# Mutations in a nanobody designed against a GIY-YIG domain-containing protein

The target was a GIY-YIG domain-containing protein: MAYVYIVECRDKTLYTGWTTDIERRVNQHNKGEGAKYTRARRPVVLKYFEEFDTNREAMKRECEIKKLSRQDKIKLFDYN

The starting nanobody, numbered sequentially along its chain, was: EVQLVESGGGLVQPGGSLRLSCAASGFTFSLPLAIGWVRRAPGKGEELVARLVPILGETSYADSVKGRFTISADISKNTAYLQMNSLRVEDTAVYYCAKYSGSNFYLPGNKIYWGQGTLVTVSS

The predicted pose of the binder on its target:
């Protein structure tokens, strides 16, 4: 199982990534062991995820989501 | 094998309450998943009335049921619930428990597992 996910940073900006283990990855971000972007903007909170059968599918979707505007990313969340 | 078994439906008067249960097997609520209650009434299509995403710690509700319905889960019993209060005639529907893999029910390609449904009839 692979996942694409979006976290909201302390400054309310959004970070998109992919992982095979969401809980581990979010913990890594909050320990400062994740990405440079999120390390400077801790704590982060998981806001969104999608599951895929393969890492390749998750990576492709990550690329697609990273191209979205903030407004379009937010549309993925609750009521979409 | 993922299975969802609903119970608790029935006939109730307007203003009454019911609690629906959804006993789950083949997965645990600690995984990245969402549980939803979806209702179908004749001629009205599907409506996602309540959503719980345990890993996000989030719930959400359709405007038509906010303040009246509450979704919850008991992880130790692997069971989700829908508490329905202040029931109205327009709440009459078959209610389905659904498990889905993403946090957005409407996501294209989302794999959705459905229970058999339980009928709720609100009538005087």
């Amino acid at each position: 199982m692979a996942y694409v996910y979006i976290v909201e940073c302390r400054d309310k900006t959004l970070y998109t990534g992919w992982t095979t283990d969401i809980e581990r990855r979010v913990n890594q971000h909050n320990k400062g062991e994740g990405a440079k972007y999120t390390r400077a903007r801790r704590p982060v909170v998981l806001k969104y995820f999608e599951e895929f059968d393969t890492n390749r599918e998750a990576m492709k979707r990550e690329c697609e989501i990273k191209k979205l505007s903030r407004q379009d990313k937010i549309k993925l969340f609750d009521y979409n | 094998e993922v299975q969802l078994v609903e119970s608790g439906g029935g006939l109730v008067q307007p203003g009454g309450s019911l609690r629906l249960s959804c006993a789950a097997s083949g997965f645990t609520f600690s995984l990245p998943l969402a549980i939803g209650w979806v209702r179908r009434a004749p001629g009205k299509g599907e409506e996602l009335v309540a959503r719980l995403v345990p890993i996000l710690g989030e719930t959400s509700y359709a405007d038509s049921v906010k303040g009246r319905f509450t979704i919850s889960a008991d992880i130790s019993k692997n069971t989700a619930y829908l508490q329905m209060n202040s029931l109205r005639v327009e709440d009459t529907a078959v209610y389905y428990c659904a498990k889905y893999s993403g946090s957005n029910f409407y996501l294209p390609g989302n794999k959705i597992y459905w229970g058999q449904g339980t009928l709720v009839t609100v009538s005087s």

All structures and effects on binding described here are computed estimates, presumably reasonable but never measured.

(1) Predicted affinity following S101D turned out lower than that of the starting design. In the binder's CDR3, S101 had rested against target E51, whereas the mutant could not be placed reliably on the target. Repulsion between the new aspartate and that glutamate was a plausible cause.

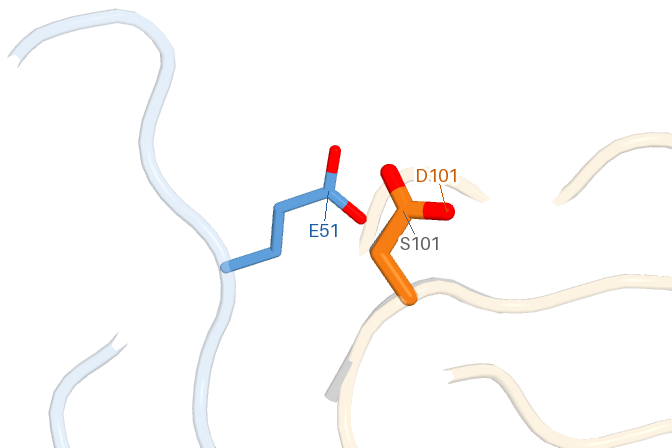
S101D beside target E51, with the old side chain in gray, the new one in orange and target residues in blue. In every panel, a dashed line is a polar contact in that particular model; the description keeps to bonds found in a majority of the models.

(2) When binding was modelled for G102W, the mutant bound about as strongly as the running best. This CDR3 glycine had only grazed target F49 and E50, while tryptophan lay against target E50 and F52 and hydrogen-bonded to the backbone of E51. The added contacts brought no clear benefit, and glycine was retained.

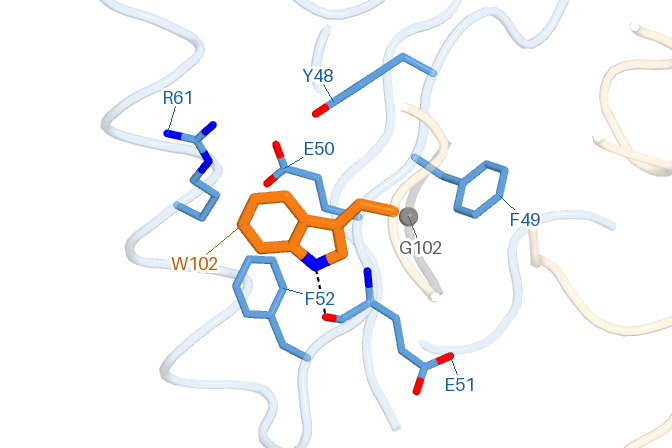
G102W with target residues Y48 to F52 and R61.

(3) The S101Y mutant's predicted affinity sank far below that of the running best. Serine had contacted target E51, but with tyrosine no dependable complex emerged. Together with S101D, this suggested that the position tolerated neither bulk nor negative charge.

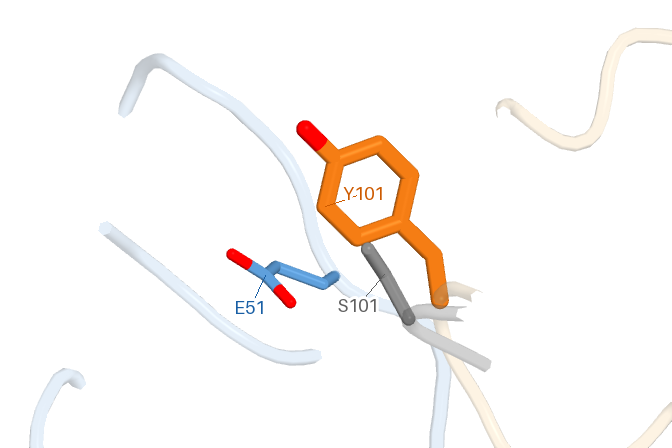
S101Y beside target E51.

(4) With L33R/R51W, the binder was predicted to hold the target far more loosely. Its CDR1 residue L33 had brushed target F49, and its CDR2 residue R51 had lacked a consistent partner. The mutant's placement was uncertain, and the loss could not be assigned to either mutation.

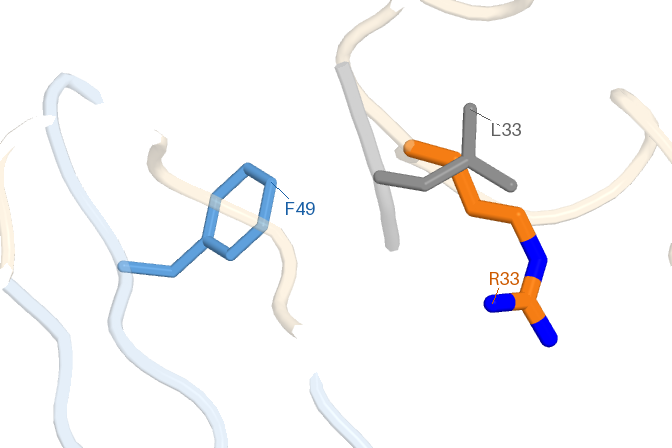
L33R near target F49, with the mutant superimposed on the earlier design's pose.

(5) Computed affinity following G102Y/F105Q came out lower. Both CDR3 residues had been marginal to the interface, G102 near target F49 and E50, and F105 near target N80. The mutant adopted no reliable binding position, so its contacts offered no explanation.

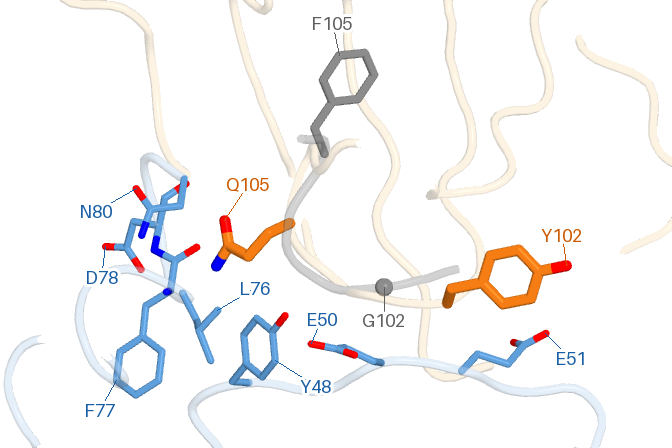
G102Y/F105Q overlaid on the earlier design's pose, with target residues including Y48, E50, L76 and N80.

(6) Assessed for binding, the K111Y mutant was predicted to bind more strongly, and it became the running best. Neither lysine nor tyrosine at this CDR3 position made a persistent target contact, although binder R51 now leaned on target Y79. The benefit was presumably indirect.

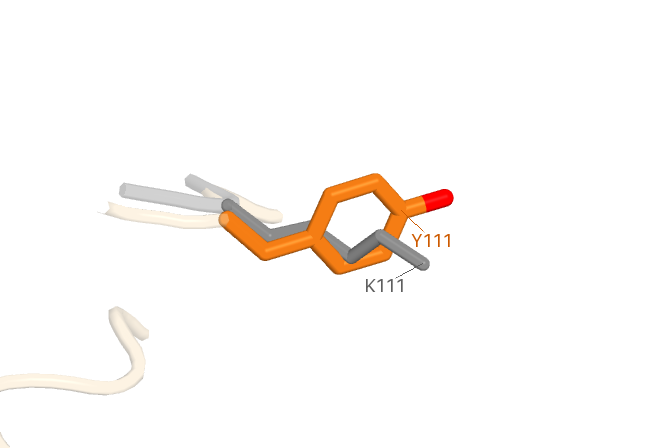
K111Y, with no target residue near enough to be drawn.

(7) The P54R mutant's modelled affinity rose far above that of the running best, and the mutation was carried forward. This CDR2 position had no lasting target contact before or after. Elsewhere, binder L31 met target E23 and binder K99 formed a salt bridge with target E51, while binder R51, L56 and L107 lost their packing against target Y79, F49 and E50, respectively. Replacing the rigid proline may have let the binder settle differently, although an effect of the added charge was also possible.

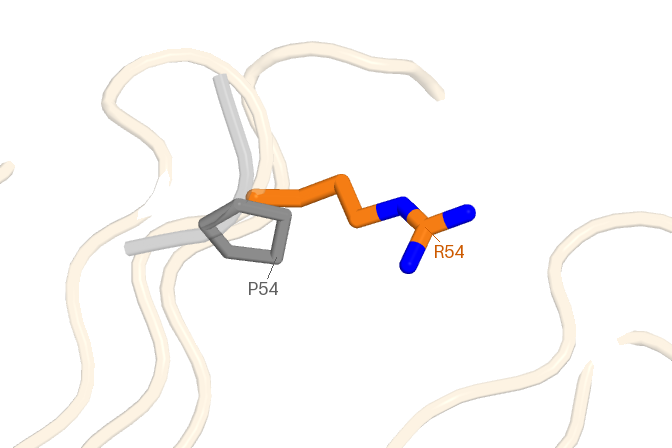
P54R, with no target residue within drawing distance.

(8) Carrying L56I/S103I, the binder was expected to bind much more loosely. In CDR2, I56 kept leucine's contact with target L46 but lost K47. In CDR3, S103 had lain against target F49 and hydrogen-bonded to its backbone through both main chain and side chain. I103 instead touched target Y48, keeping only the backbone hydrogen bond to target Y79. Lost pairing with the target strand probably mattered, but the two mutations were not separated.

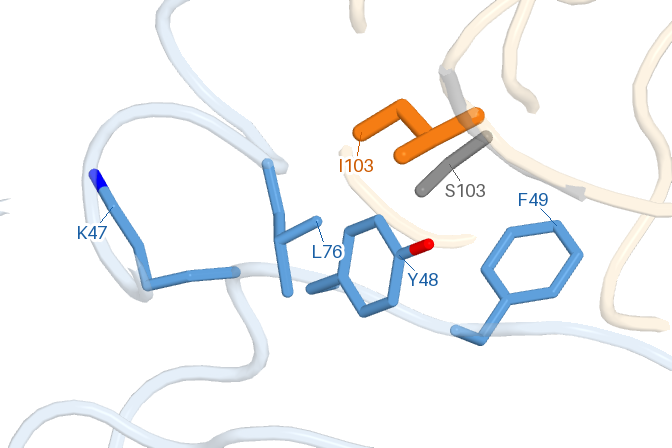
S103I with target K47, Y48, F49 and L76.

(9) Predicted affinity following L56G proved far lower. Leucine had covered target L46 and K47, whereas glycine held neither. The contact of binder L31 with target E23 also disappeared, as did a hydrogen bond that binder R51 made to target Y79 in the running best. The leucine appeared to provide a hydrophobic anchor for CDR2.

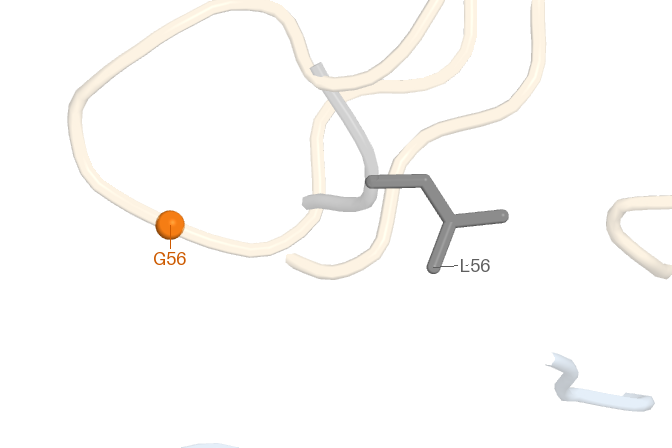
L56G, with the old binder superimposed on the new pose and no target residue close enough to show.

(10) When binding was computed for L107G, the mutant bound far less strongly than the running best. This CDR3 leucine had nestled against target Y48 and L76, and glycine engaged neither. Binder Y106 gained a contact with target N80, while binder R51 lost its hydrogen bond to target Y79. Uncovering the nonpolar patch was the likely cost.

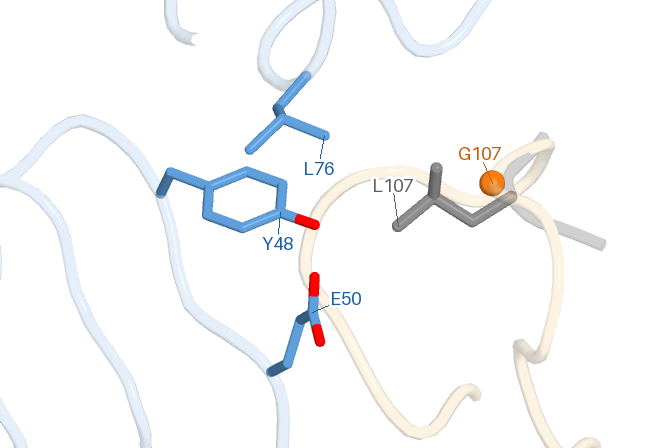
L107G with target Y48, E50 and L76.

(11) The S101G mutant's expected affinity fell below that of the running best. By this stage S101 formed a main-chain hydrogen bond with the backbone of target E51. Glycine preserved it, although the bond between binder R51 and target Y79 was again lost. Given the aspartate and tyrosine results, serine may have been small enough to fit while restraining the loop better than glycine.

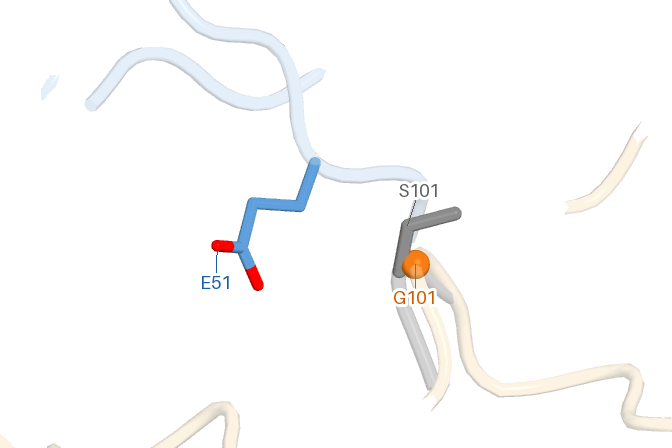
S101G beside target E51.

(12) With L56F, the binder held the target more loosely in the prediction. Phenylalanine retained leucine's contacts with target L46 and K47 and added Y48, so lost contacts did not explain the decline. The site seemed to prefer leucine's shape to a larger, rigid ring.

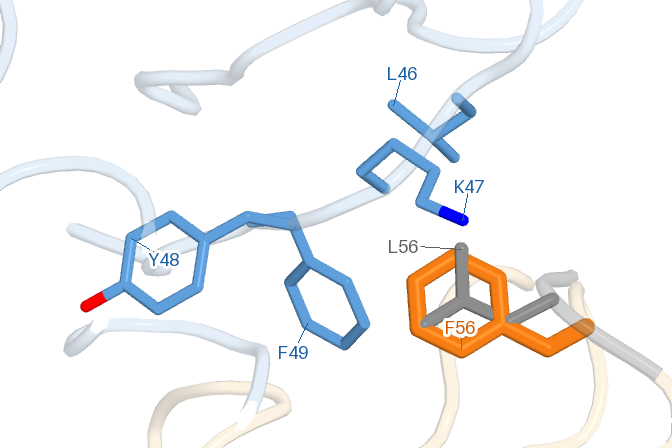
L56F with target L46, K47, Y48 and F49.

(13) Modelled affinity following Y106W was essentially unchanged, and tyrosine was kept. Either aromatic residue at this CDR3 position rested on target Y79. The hydrogen bond from binder R51 to target Y79 vanished without evident penalty, suggesting that its loss was not the main problem in the glycine mutants.

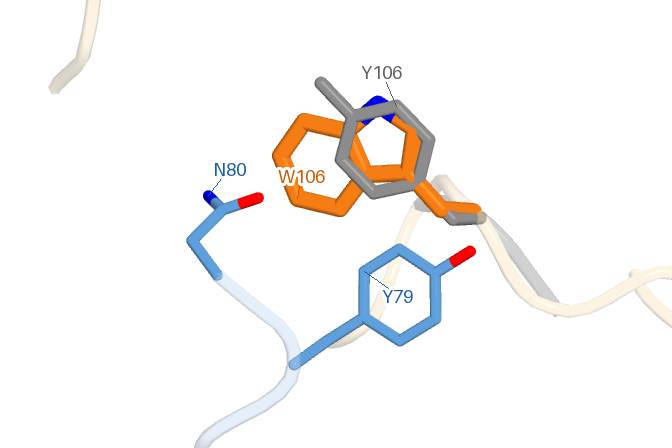
Y106W with target Y79 and N80.

(14) On assessment, the I55F mutant was predicted to bind less strongly than the running best. In CDR2, isoleucine had sat among target I22, L46 and F49. Phenylalanine kept the first two but exchanged F49 for E23 and V26 on the target helix. Binder L56 picked up target F49, and binder L31 lost target E23. The larger ring may have fitted this hydrophobic patch less well and displaced L31.

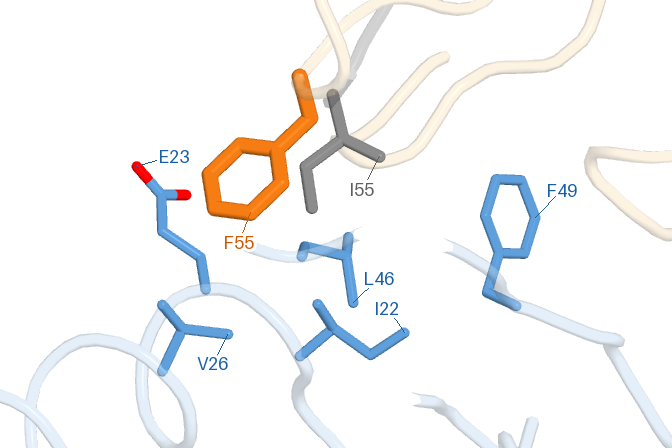
I55F with target I22, E23, V26, L46 and F49.

(15) The G102T mutant's computed affinity dropped below that of the running best. Where glycine had skimmed target F49 and E50, threonine pressed against target Y48 and E50, and binder R51 gained packing against target Y79. These added contacts did not account for the decline.

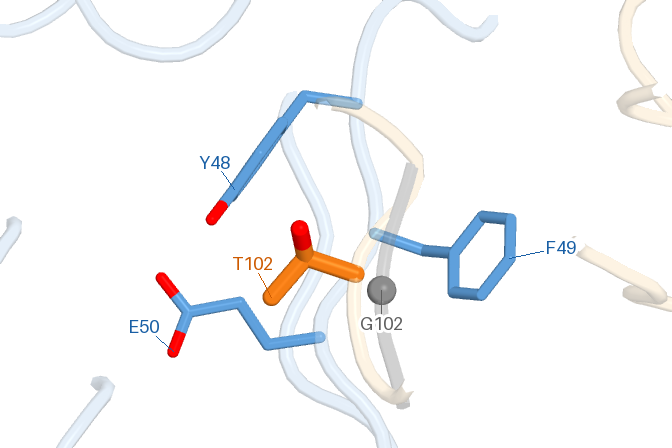
G102T with target Y48, F49 and E50.

(16) With G102T/Y111K, the binder was predicted to bind more tightly, and it became the running best. T102 again contacted target Y48 and E50, while the restored K111 lightly touched target D53, where tyrosine had had no regular partner. Comparison with G102T alone showed that lysine was favored in this background, perhaps through attraction to the aspartate. Because tyrosine had been favored before P54R and G102T were present, the preference at position 111 appeared to depend on context.

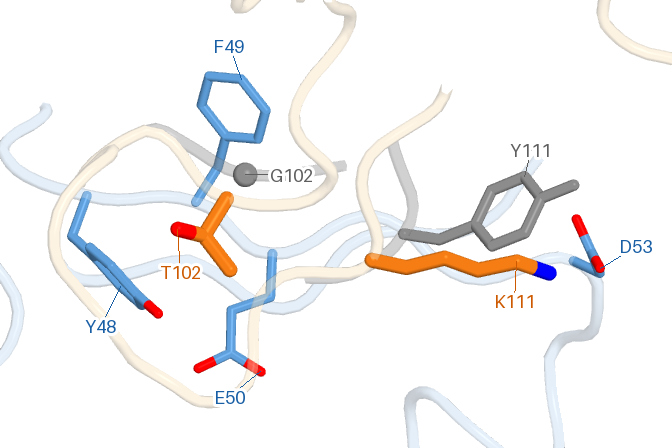
G102T/Y111K with target Y48, F49, E50 and D53.

The best design overall differed from the start by P54R/G102T and was predicted to bind far more strongly, through a confidently modelled interface. Its sequence was: EVQLVESGGGLVQPGGSLRLSCAASGFTFSLPLAIGWVRRAPGKGEELVARLVRILGETSYADSVKGRFTISADISKNTAYLQMNSLRVEDTAVYYCAKYSTSNFYLPGNKIYWGQGTLVTVSS

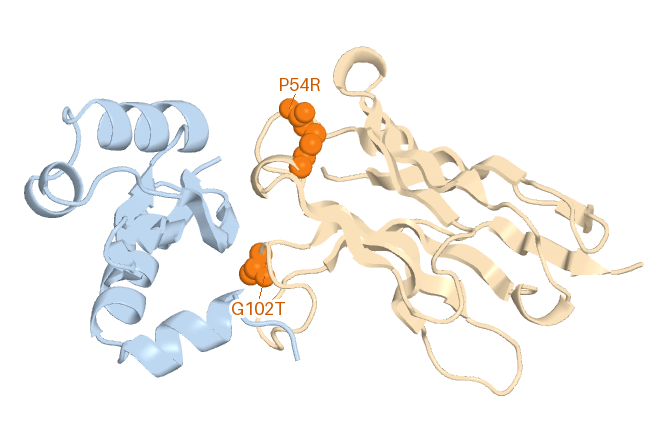
The final complex, with the target in pale blue, the binder in pale orange and the side chains that differ from the start as orange spheres.

The predictions favored a binder that combined hydrophobic packing with backbone pairing along the target strand. Binder P32, V53 and I55 gathered around target F49, and L56 covered target L46 and K47. Medium-sized aliphatic side chains did best, with isoleucine at 55 and leucine at both 56 and 107, the last facing target Y48. In CDR3, small polar serines at 101 and 103 paired with the backbone of target E51 and F49, N104 hydrogen-bonded to the backbone of target L76, and either tyrosine or tryptophan at 106 suited target Y79.

Arginine was favored over proline at binder position 54, apparently indirectly, and was accompanied by the contact of L31 with target E23 and the salt bridge from K99 to target E51. Threonine at 102 was favored only alongside K111. The predictions argued against aspartate or tyrosine at 101, phenylalanine at 55 or 56, and glycine at 56, 101 or 107, and they did not reward additional contacts for their own sake.